# Fitting a helical minibinder to a MerR family regulator

How does a small protein grip a surface where tyrosine rings and other nonpolar side chains lie among arginines? It has to cover the greasy parts while leaving each positive charge with either water or a partner. That is the problem posed by this site on a MerR family transcriptional regulator from Nocardia xishanensis.

Target sequence: MLEVNSRPAPEPDRSDFQTGLSIAEAARRTGVSVHTLRYYERAGLVVSAVGRTAAGRRRYQQLDLDWITICTKLRATGMPIRTIRRFAELISAGDGNEQERLALLEAHRADVTAKLTETQKNLELIDHKIDVYRSWLATGDASQLWAPRREAEAR

Starting binder, 79 residues: SDEIEALVEQAFDLLDRALAVLEESGGKFNDELEVILERLLPLFETGGKEPLSEAEIERIRGEVDIIRDMLEDVEERAQ

Here is the predicted structure of the unmutated complex.
């Protein structure tokens, strides 16, 4: 499971922008496209500015990759982009707002739980259909199966 | 291809415009803008993969057109 609340502050050995990964390498490492990384940065889904070389090229450190991975996983849970932006903003602002971060996660948990419940109901319907067909295969009694009505007979 | 690059550029323009409305509207259009932002994201995933089939390019073009229409509606209402 994701551990978004415990990510440590960046700890670079050298504040050397040339030791990080290129955007192409970061994309390969995190499994998203280069354009998605640009989207994350532009839409404010990153917790800190990605370092840049003197020529303006992005340099990704391990902590940047860790957040990109977390962000991608949060998207996969269905977390709204605006909520991810707010979460990143709270983390970027530093210590002291952990209750606010928790509140965002709890609200999203409620949304995911609601979707899980609805999916469970859909599964129960399918399980019922399967049971009816399994009964037919075991007994030859098709009384629970839908069958087309003959138009001539229905008139 | 040049066609894919043009579509990606259009998608980034739509992104910038959607974010501008998001910041300027004080929450008025959050639901509509969330849909736009979420629909844009897969285009960047797909548009970054090469090569793409003609069918995939047409699907992306159609999606960009839909998002543009959605955003233009929001922009007009935000004026």
């Amino acid at each position: 499971m994701l551990e978004v609340n415990s990510r440590p502050a960046p700890e670079p050995d050298r504040s050397d922008f040339q030791t990080g990964l290129s955007i192409a390498e970061a994309a390969r490492r995190t499994g998203v496209s280069v354009h998605t990384l640009r989207y994350y940065e532009r839409a404010g889904l990153v917790v800190s500015a990605v370092g840049r070389t003197a020529a303006g090229r992005r340099r990704y450190q391990q902590l940047d990759l860790d957040w990109i991975t977390i962000c991608t996983k949060l998207r996969a849970t269905g977390m709204p982009i605006r909520t991810i932006r707010r979460f990143a903003e709270l983390i970027s602002a530093g210590d002291g707002n952990e209750q606010e971060r928790l509140a965002l996660l709890e609200a999203h948990r409620a949304d995911v739980t609601a979707k899980l419940t609805e999916t469970q109901k859909n599964l129960e319907l399918i399980d019922h259909k399967i049971d009816v067909y399994r009964s037919w295969l075991a007994t030859g009694d098709a009384s629970q199966l839908w069958a087309p009505r003959r138009e001539a007979e229905a008139r | 291809s040049d066609e894919i690059e043009a579509l990606v550029e259009q998608a980034f323009d739509l992104l910038d415009r959607a974010l501008a409305v998001l910041e300027e509207s004080g929450g008025k259009f959050n639901d509509e803008l969330e849909v736009i932002l979420e629909r844009l994201l897969p285009l960047f995933e797909t548009g970054g993969k090469e090569p793409l089939s003609e069918a995939e390019i047409e699907r992306i073009r159609g999606e960009v057109d839909i998002i543009r229409d959605m955003l233009e509606d929001v922009e007009e209402r935000a004026q």

All structures here are computed, and each change in binding reflects how a structure prediction model scores that variant's interface, not a measurement. Each step mutates the parent, meaning the best binder so far.

## The helices facing target Tyr39 and Arg42

Problem 1. Binder Leu15, on helix 1, lies against target Tyr39 and Arg42. Binder Glu45, on helix 2, hydrogen-bonds to target Thr36 and forms a salt bridge with Arg75. What does L15F/E45D do?

Solution. Predicted affinity decreases sharply, and the model cannot place the binder reliably. The ring may crowd the site, or the shorter acid may miss its partners, but this step cannot separate the two.

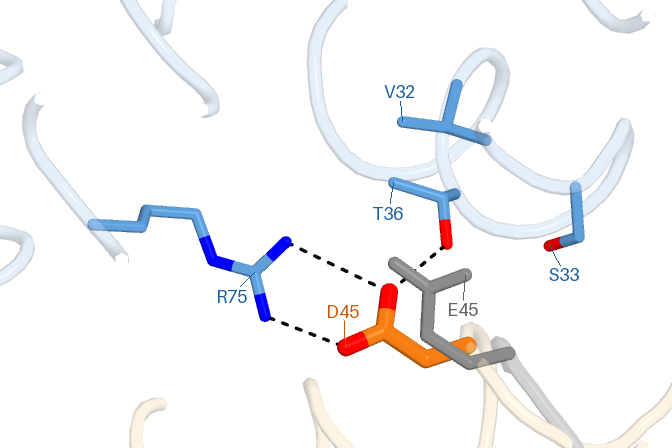
E45D near target Val32, Ser33, Thr36 and Arg75, with the old side chain gray, the new one orange and target residues blue. The close-ups each come from a single predicted structure, whose polar contacts are dashed; the text goes by what most predictions agree on, which may be fewer bonds.

Problem 2. Binder Leu19 rests on target Ala43. How does a larger side chain, L19F, fare?

Solution. It scores below the parent. Phe19 still meets Ala43 and also reaches target Arg85, while binder Glu5 gains a hydrogen bond to target His35. These added contacts do not explain the decline.

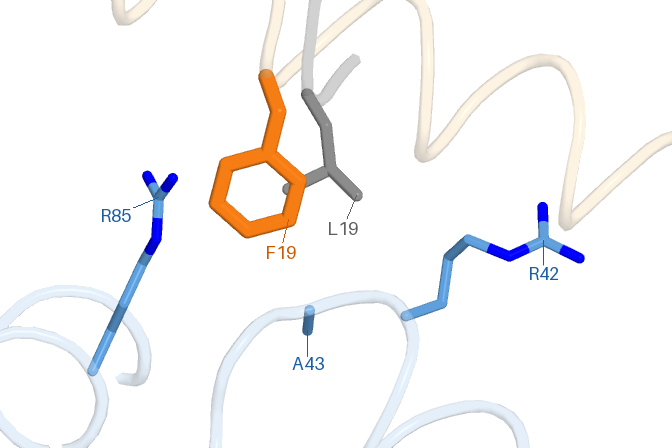
L19F with target Arg42, Ala43 and Arg85.

Problem 3. Binder Leu37 touches target Ile81 and shares a backbone hydrogen bond with Tyr39. Binder Leu41 contacts target Tyr39 and Arg75, and binder Glu45 engages target Thr36 and Arg75. What follows from L37W/L41Y/E45Y?

Solution. The modelled interface deteriorates. Trp37 reaches target Arg85 but loses the Tyr39 bond, Tyr41 hydrogen-bonds to target Tyr40, and Tyr45 only grazes the surface. Binder Glu34 also loses its salt bridge to target Arg82, although other bridges form. The rings may together disturb the seating of helix 2.

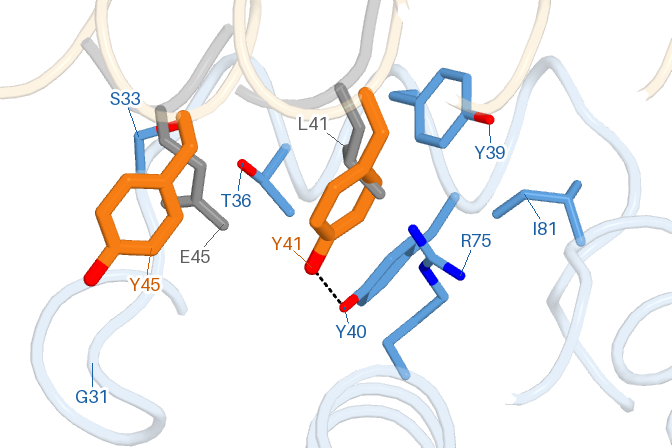
L41Y and E45Y with target residues including Thr36, Tyr39, Tyr40 and Arg75.

Problem 4. Binder Ala20 has no lasting target contact, and Leu40 just brushes target Tyr39. Where does A20D/L40V rank?

Solution. It is superior by the score and becomes the parent. Val40 settles against Tyr39, and binder Glu38 now touches target Ile81 and hydrogen-bonds to its backbone, while a few contacts with target Pro80 and Arg82 lapse. Compact valine may fit the ring better, and Asp20, without a direct partner, may complement the site's positive charge. Neither is tested alone.

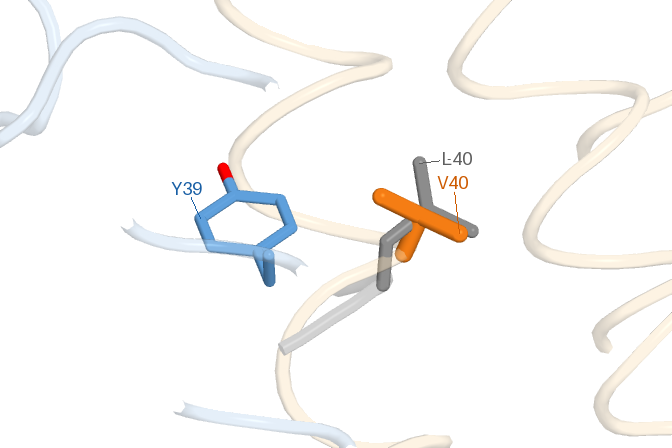
L40V beside target Tyr39.

Problem 5. Binder Leu15 spans target Tyr39 and Arg42, while binder Glu38 holds target Ile81. What is the effect of L15I/E38A?

Solution. The pair is predicted to diminish binding greatly. Ile15 keeps Tyr39 but loses Arg42, and Ala38 hardly reaches Ile81, with no hydrogen bond. Isoleucine's earlier branching, the missing acid or both could be responsible.

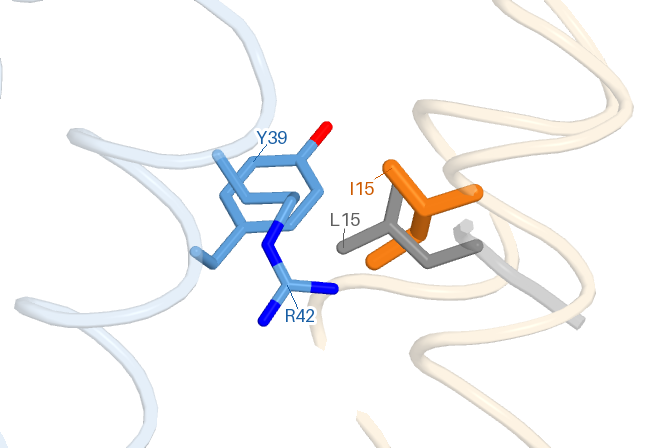
L15I with target Tyr39 and Arg42.

## The end of helix 2 and target His35

Problem 6. Binder Thr46 makes no consistent contact with the target. How does T46S compare?

Solution. The score is essentially unchanged, and the parent stays. Ser46 has no partner either, so the lost methyl group probably matters little.

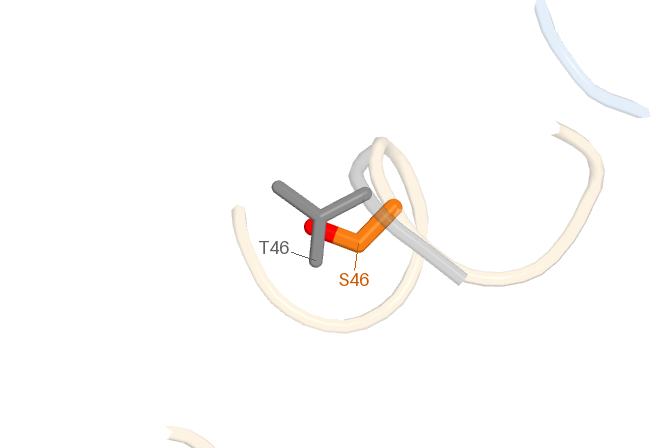
T46S, with no target residue near enough to show.

Problem 7. Binder Phe44 lies against target His35 and Tyr39 and shares a backbone hydrogen bond with Ser33. What happens with F44N?

Solution. The variant is far inferior by the score, and no dependable pose emerges. This lone mutation suggests that a small polar amide cannot replace the broad surface phenylalanine offers the target's rings.

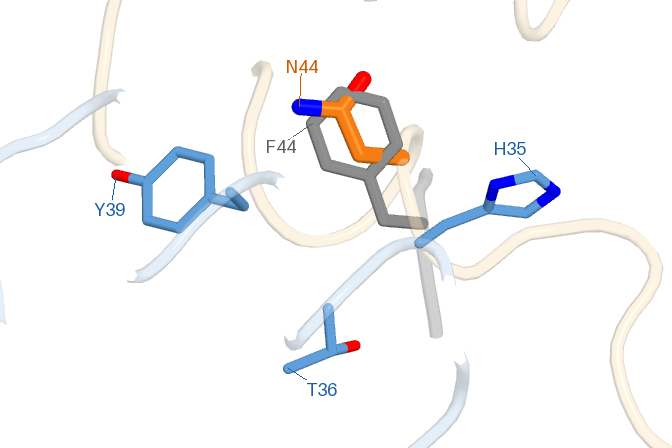
F44N overlaid on the parent's pose, with target His35, Thr36 and Tyr39.

Problem 8. Binder Lys28 and Gly47 on helix 2, and Glu58 on helix 3, all lack regular target partners. What does K28A/G47V/E58A do?

Solution. Predicted affinity increases, and all three mutations are carried forward. Val47 meets target His35, and binder Glu23 forms a salt bridge with target Arg85, though binder Glu38 releases target Ile81. Replacing flexible glycine may steady the helix and add packing, but the credit belongs to the set.

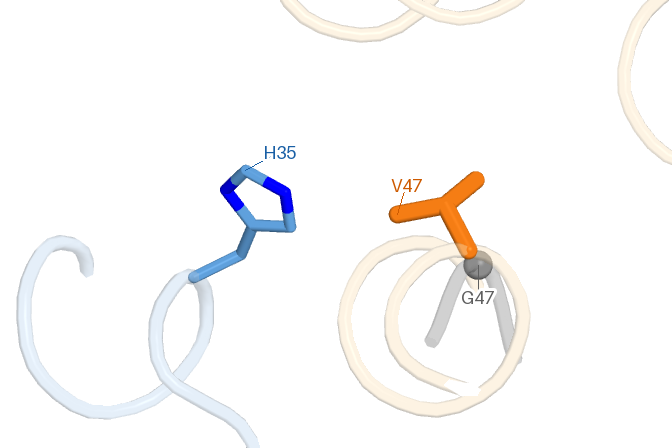
G47V beside target His35.

Problem 9. Binder Pro42 sits within helix 2 without a persistent target contact. How does P42A fare?

Solution. The modelled interface improves, giving a new parent. Ala42 gains no partner, but binder Glu9 pairs with target Arg38, binder Leu19 reaches target Arg85, and binder Glu38 returns to target Ile81. Binder Glu45 gives up hydrogen bonds to target Ser33 and Thr36. Proline interrupts a helix's backbone hydrogen bonding, so alanine probably acts through helix shape or stability.

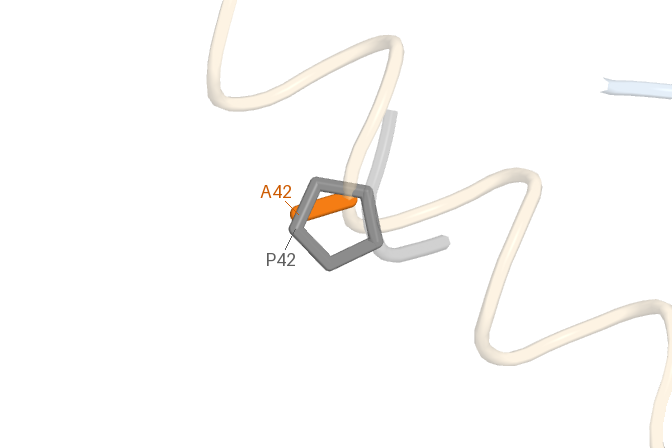
P42A, with no target residue close enough to draw.

## Helix 1 and the binder's outer surface

Problem 10. Binder Val8 touches target His35, while binder Val35 has no regular partner. What comes of V8I/V35P?

Solution. It scores about level with the parent and is not kept. Ile8 still touches His35, Pro35 stays unengaged, and binder Glu9 loses its bridge to target Arg38. The cost of a helical proline apparently depends on its position.

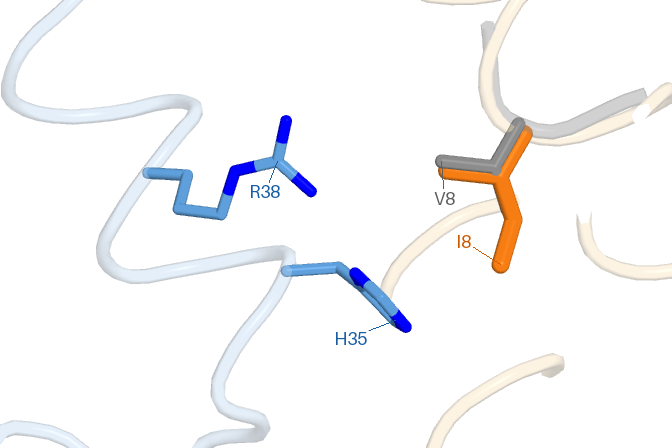
V8I with target His35 and Arg38.

Problem 11. Binder Leu15 contacts target Tyr39 and Arg42, and binder Glu38 leans on target Ile81. Where does L15A/E38P land?

Solution. It lands far below the parent by the score. Ala15 retains only Tyr39, Pro38 loses Ile81, and binder Leu37 loses its hydrogen bond with target Tyr39. Reduced packing and a distorted helix are both plausible causes.

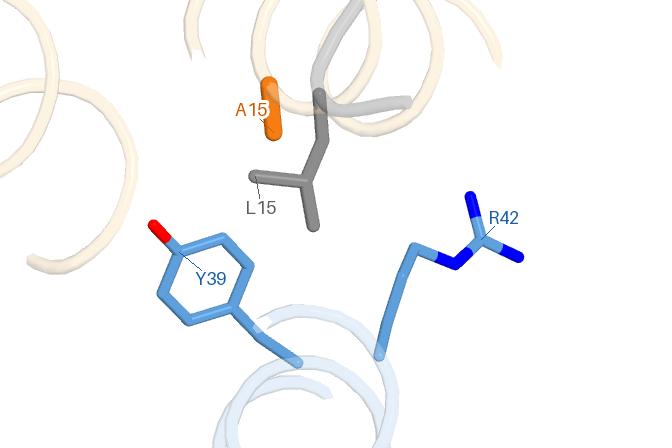
L15A with target Tyr39 and Arg42.

Problem 12. Binder Val8 meets target His35, whereas binder Glu24 has no sustained contact. What about V8I/E24D?

Solution. Predicted affinity holds steady, and the parent remains. Ile8 keeps the same partner and Asp24 finds none, so shortening this acid seems to matter little.

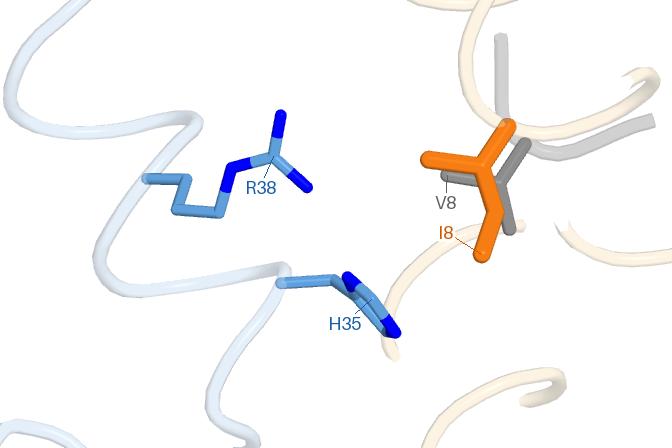
V8I beside target His35 and Arg38.

Problem 13. Binder Gly62, on helix 3, does not regularly engage the target, while Val8 adjoins target His35. How does V8I/G62A compare?

Solution. The result is roughly a tie, and neither mutation is retained. Ile8 touches His35 and Ala62 stays off the interface. In each pairing, isoleucine's extra carbon appears to add little.

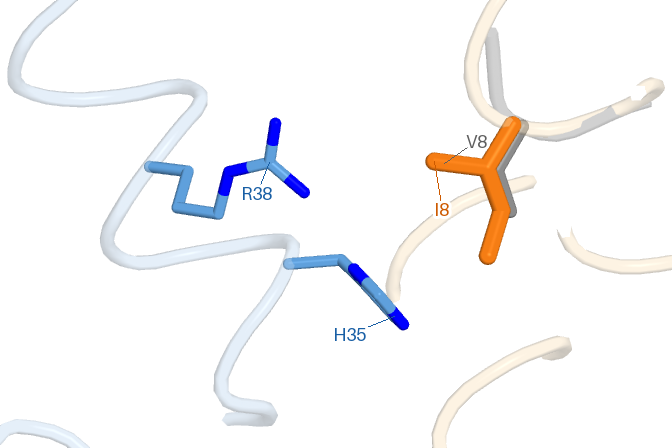
V8I near target His35 and Arg38.

## From target Tyr39 to the Ile81 region

Problem 14. Binder Glu34 touches target Pro80 and Ile81, hydrogen-bonds to the backbones of Ile81 and Arg82, and pairs with Arg82's charge. Binder Leu41 nestles among target Thr36, Tyr39, Tyr40 and Arg75. What does E34V/L41I do?

Solution. The modelled interface deteriorates severely. Ile41 keeps leucine's neighbors, but Val34 holds none of glutamate's. An acid suits the exposed backbone amides at the start of a target helix, so its loss is the likelier cause, though neither mutation is isolated.

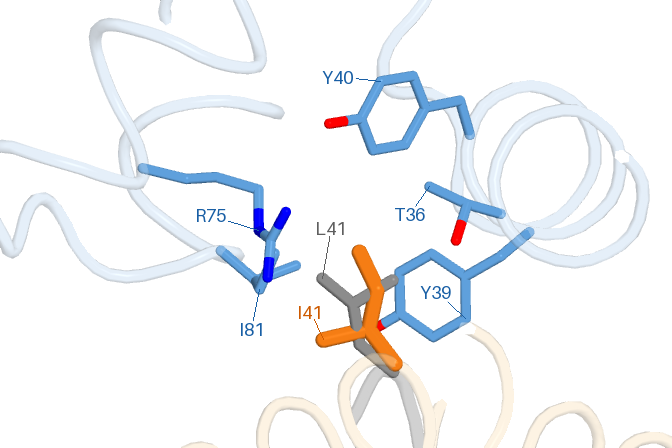
L41I among target Thr36, Tyr39, Tyr40, Arg75 and Ile81.

Problem 15. Binder Val40 rests on target Tyr39, and binder Leu52 lies in a loop without a stable target contact. What follows from V40A/L52A?

Solution. The score hardly moves, so the parent stands. Ala40 only skims Tyr39, Ala52 has no partner, and binder Leu41 loses target Thr36. Valine's packing thus looks dispensable, a reason for caution in crediting it for step 4.

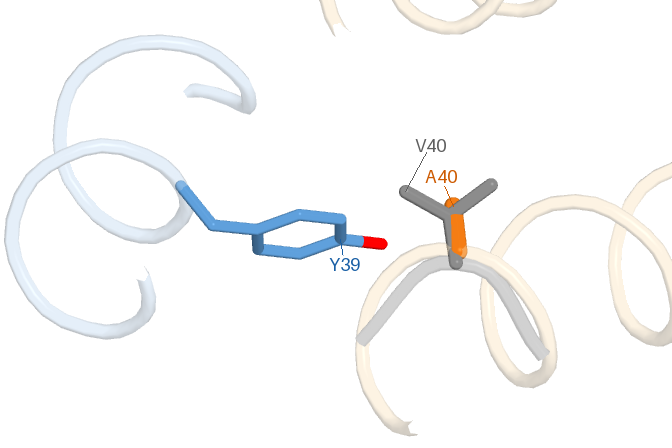
V40A beside target Tyr39.

Problem 16. Binder Glu23 pairs with target Arg85. Binder Leu37 and Glu38 both touch target Ile81, and Leu37 has its backbone bond with target Tyr39. How does E23W/L37V/E38R fare?

Solution. It is predicted to diminish binding substantially. Trp23 lies against target Arg82 and Arg85 without a salt bridge, Val37 touches Tyr39 and Ile81 without the hydrogen bond, and the binder's new Arg38 merely brushes target Gly78 and Met79. Removing two acids and adding a base probably suits this arginine-rich site poorly.

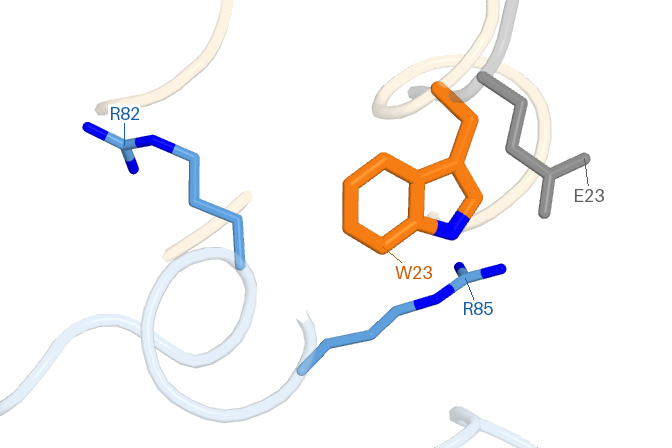
E23W with target Arg82 and Arg85.

## The whole interface

The best design comes from step 9. It carries A20D/K28A/L40V/P42A/G47V/E58A and scores far above the start, with a confidently predicted interface.

Final sequence: SDEIEALVEQAFDLLDRALDVLEESGGAFNDELEVILERVLALFETVGKEPLSEAEIARIRGEVDIIRDMLEDVEERAQ

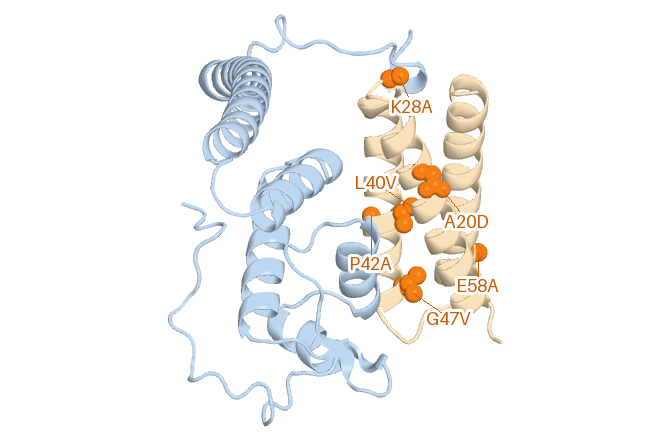
The final complex, with the target pale blue, the binder pale orange and side chains that differ from the start as orange spheres.

The predictions favor a nonpolar center on the binder: Phe44 against target His35 and Tyr39, leucines at binder positions 15, 19, 37 and 41, and binder Phe12 against target Arg38 and Arg42. Single mutations support Phe44 and Leu19. The other leucines are tested only in combinations, and Phe12 is never varied.

Around that center they favor acids. Binder Glu9, Asp16, Glu23, Glu34 and Glu45 pair with target Arg38, Arg42, Arg85, Arg82 and Arg75, respectively, and Glu34 also grips the target backbone. Within helix 2, they prefer alanine to proline at binder position 42.

They argue against swapping the binder's central leucines for rings or for shorter or earlier-branching side chains, putting a small polar residue at position 44, and removing the acids that face the target's Ile81 region.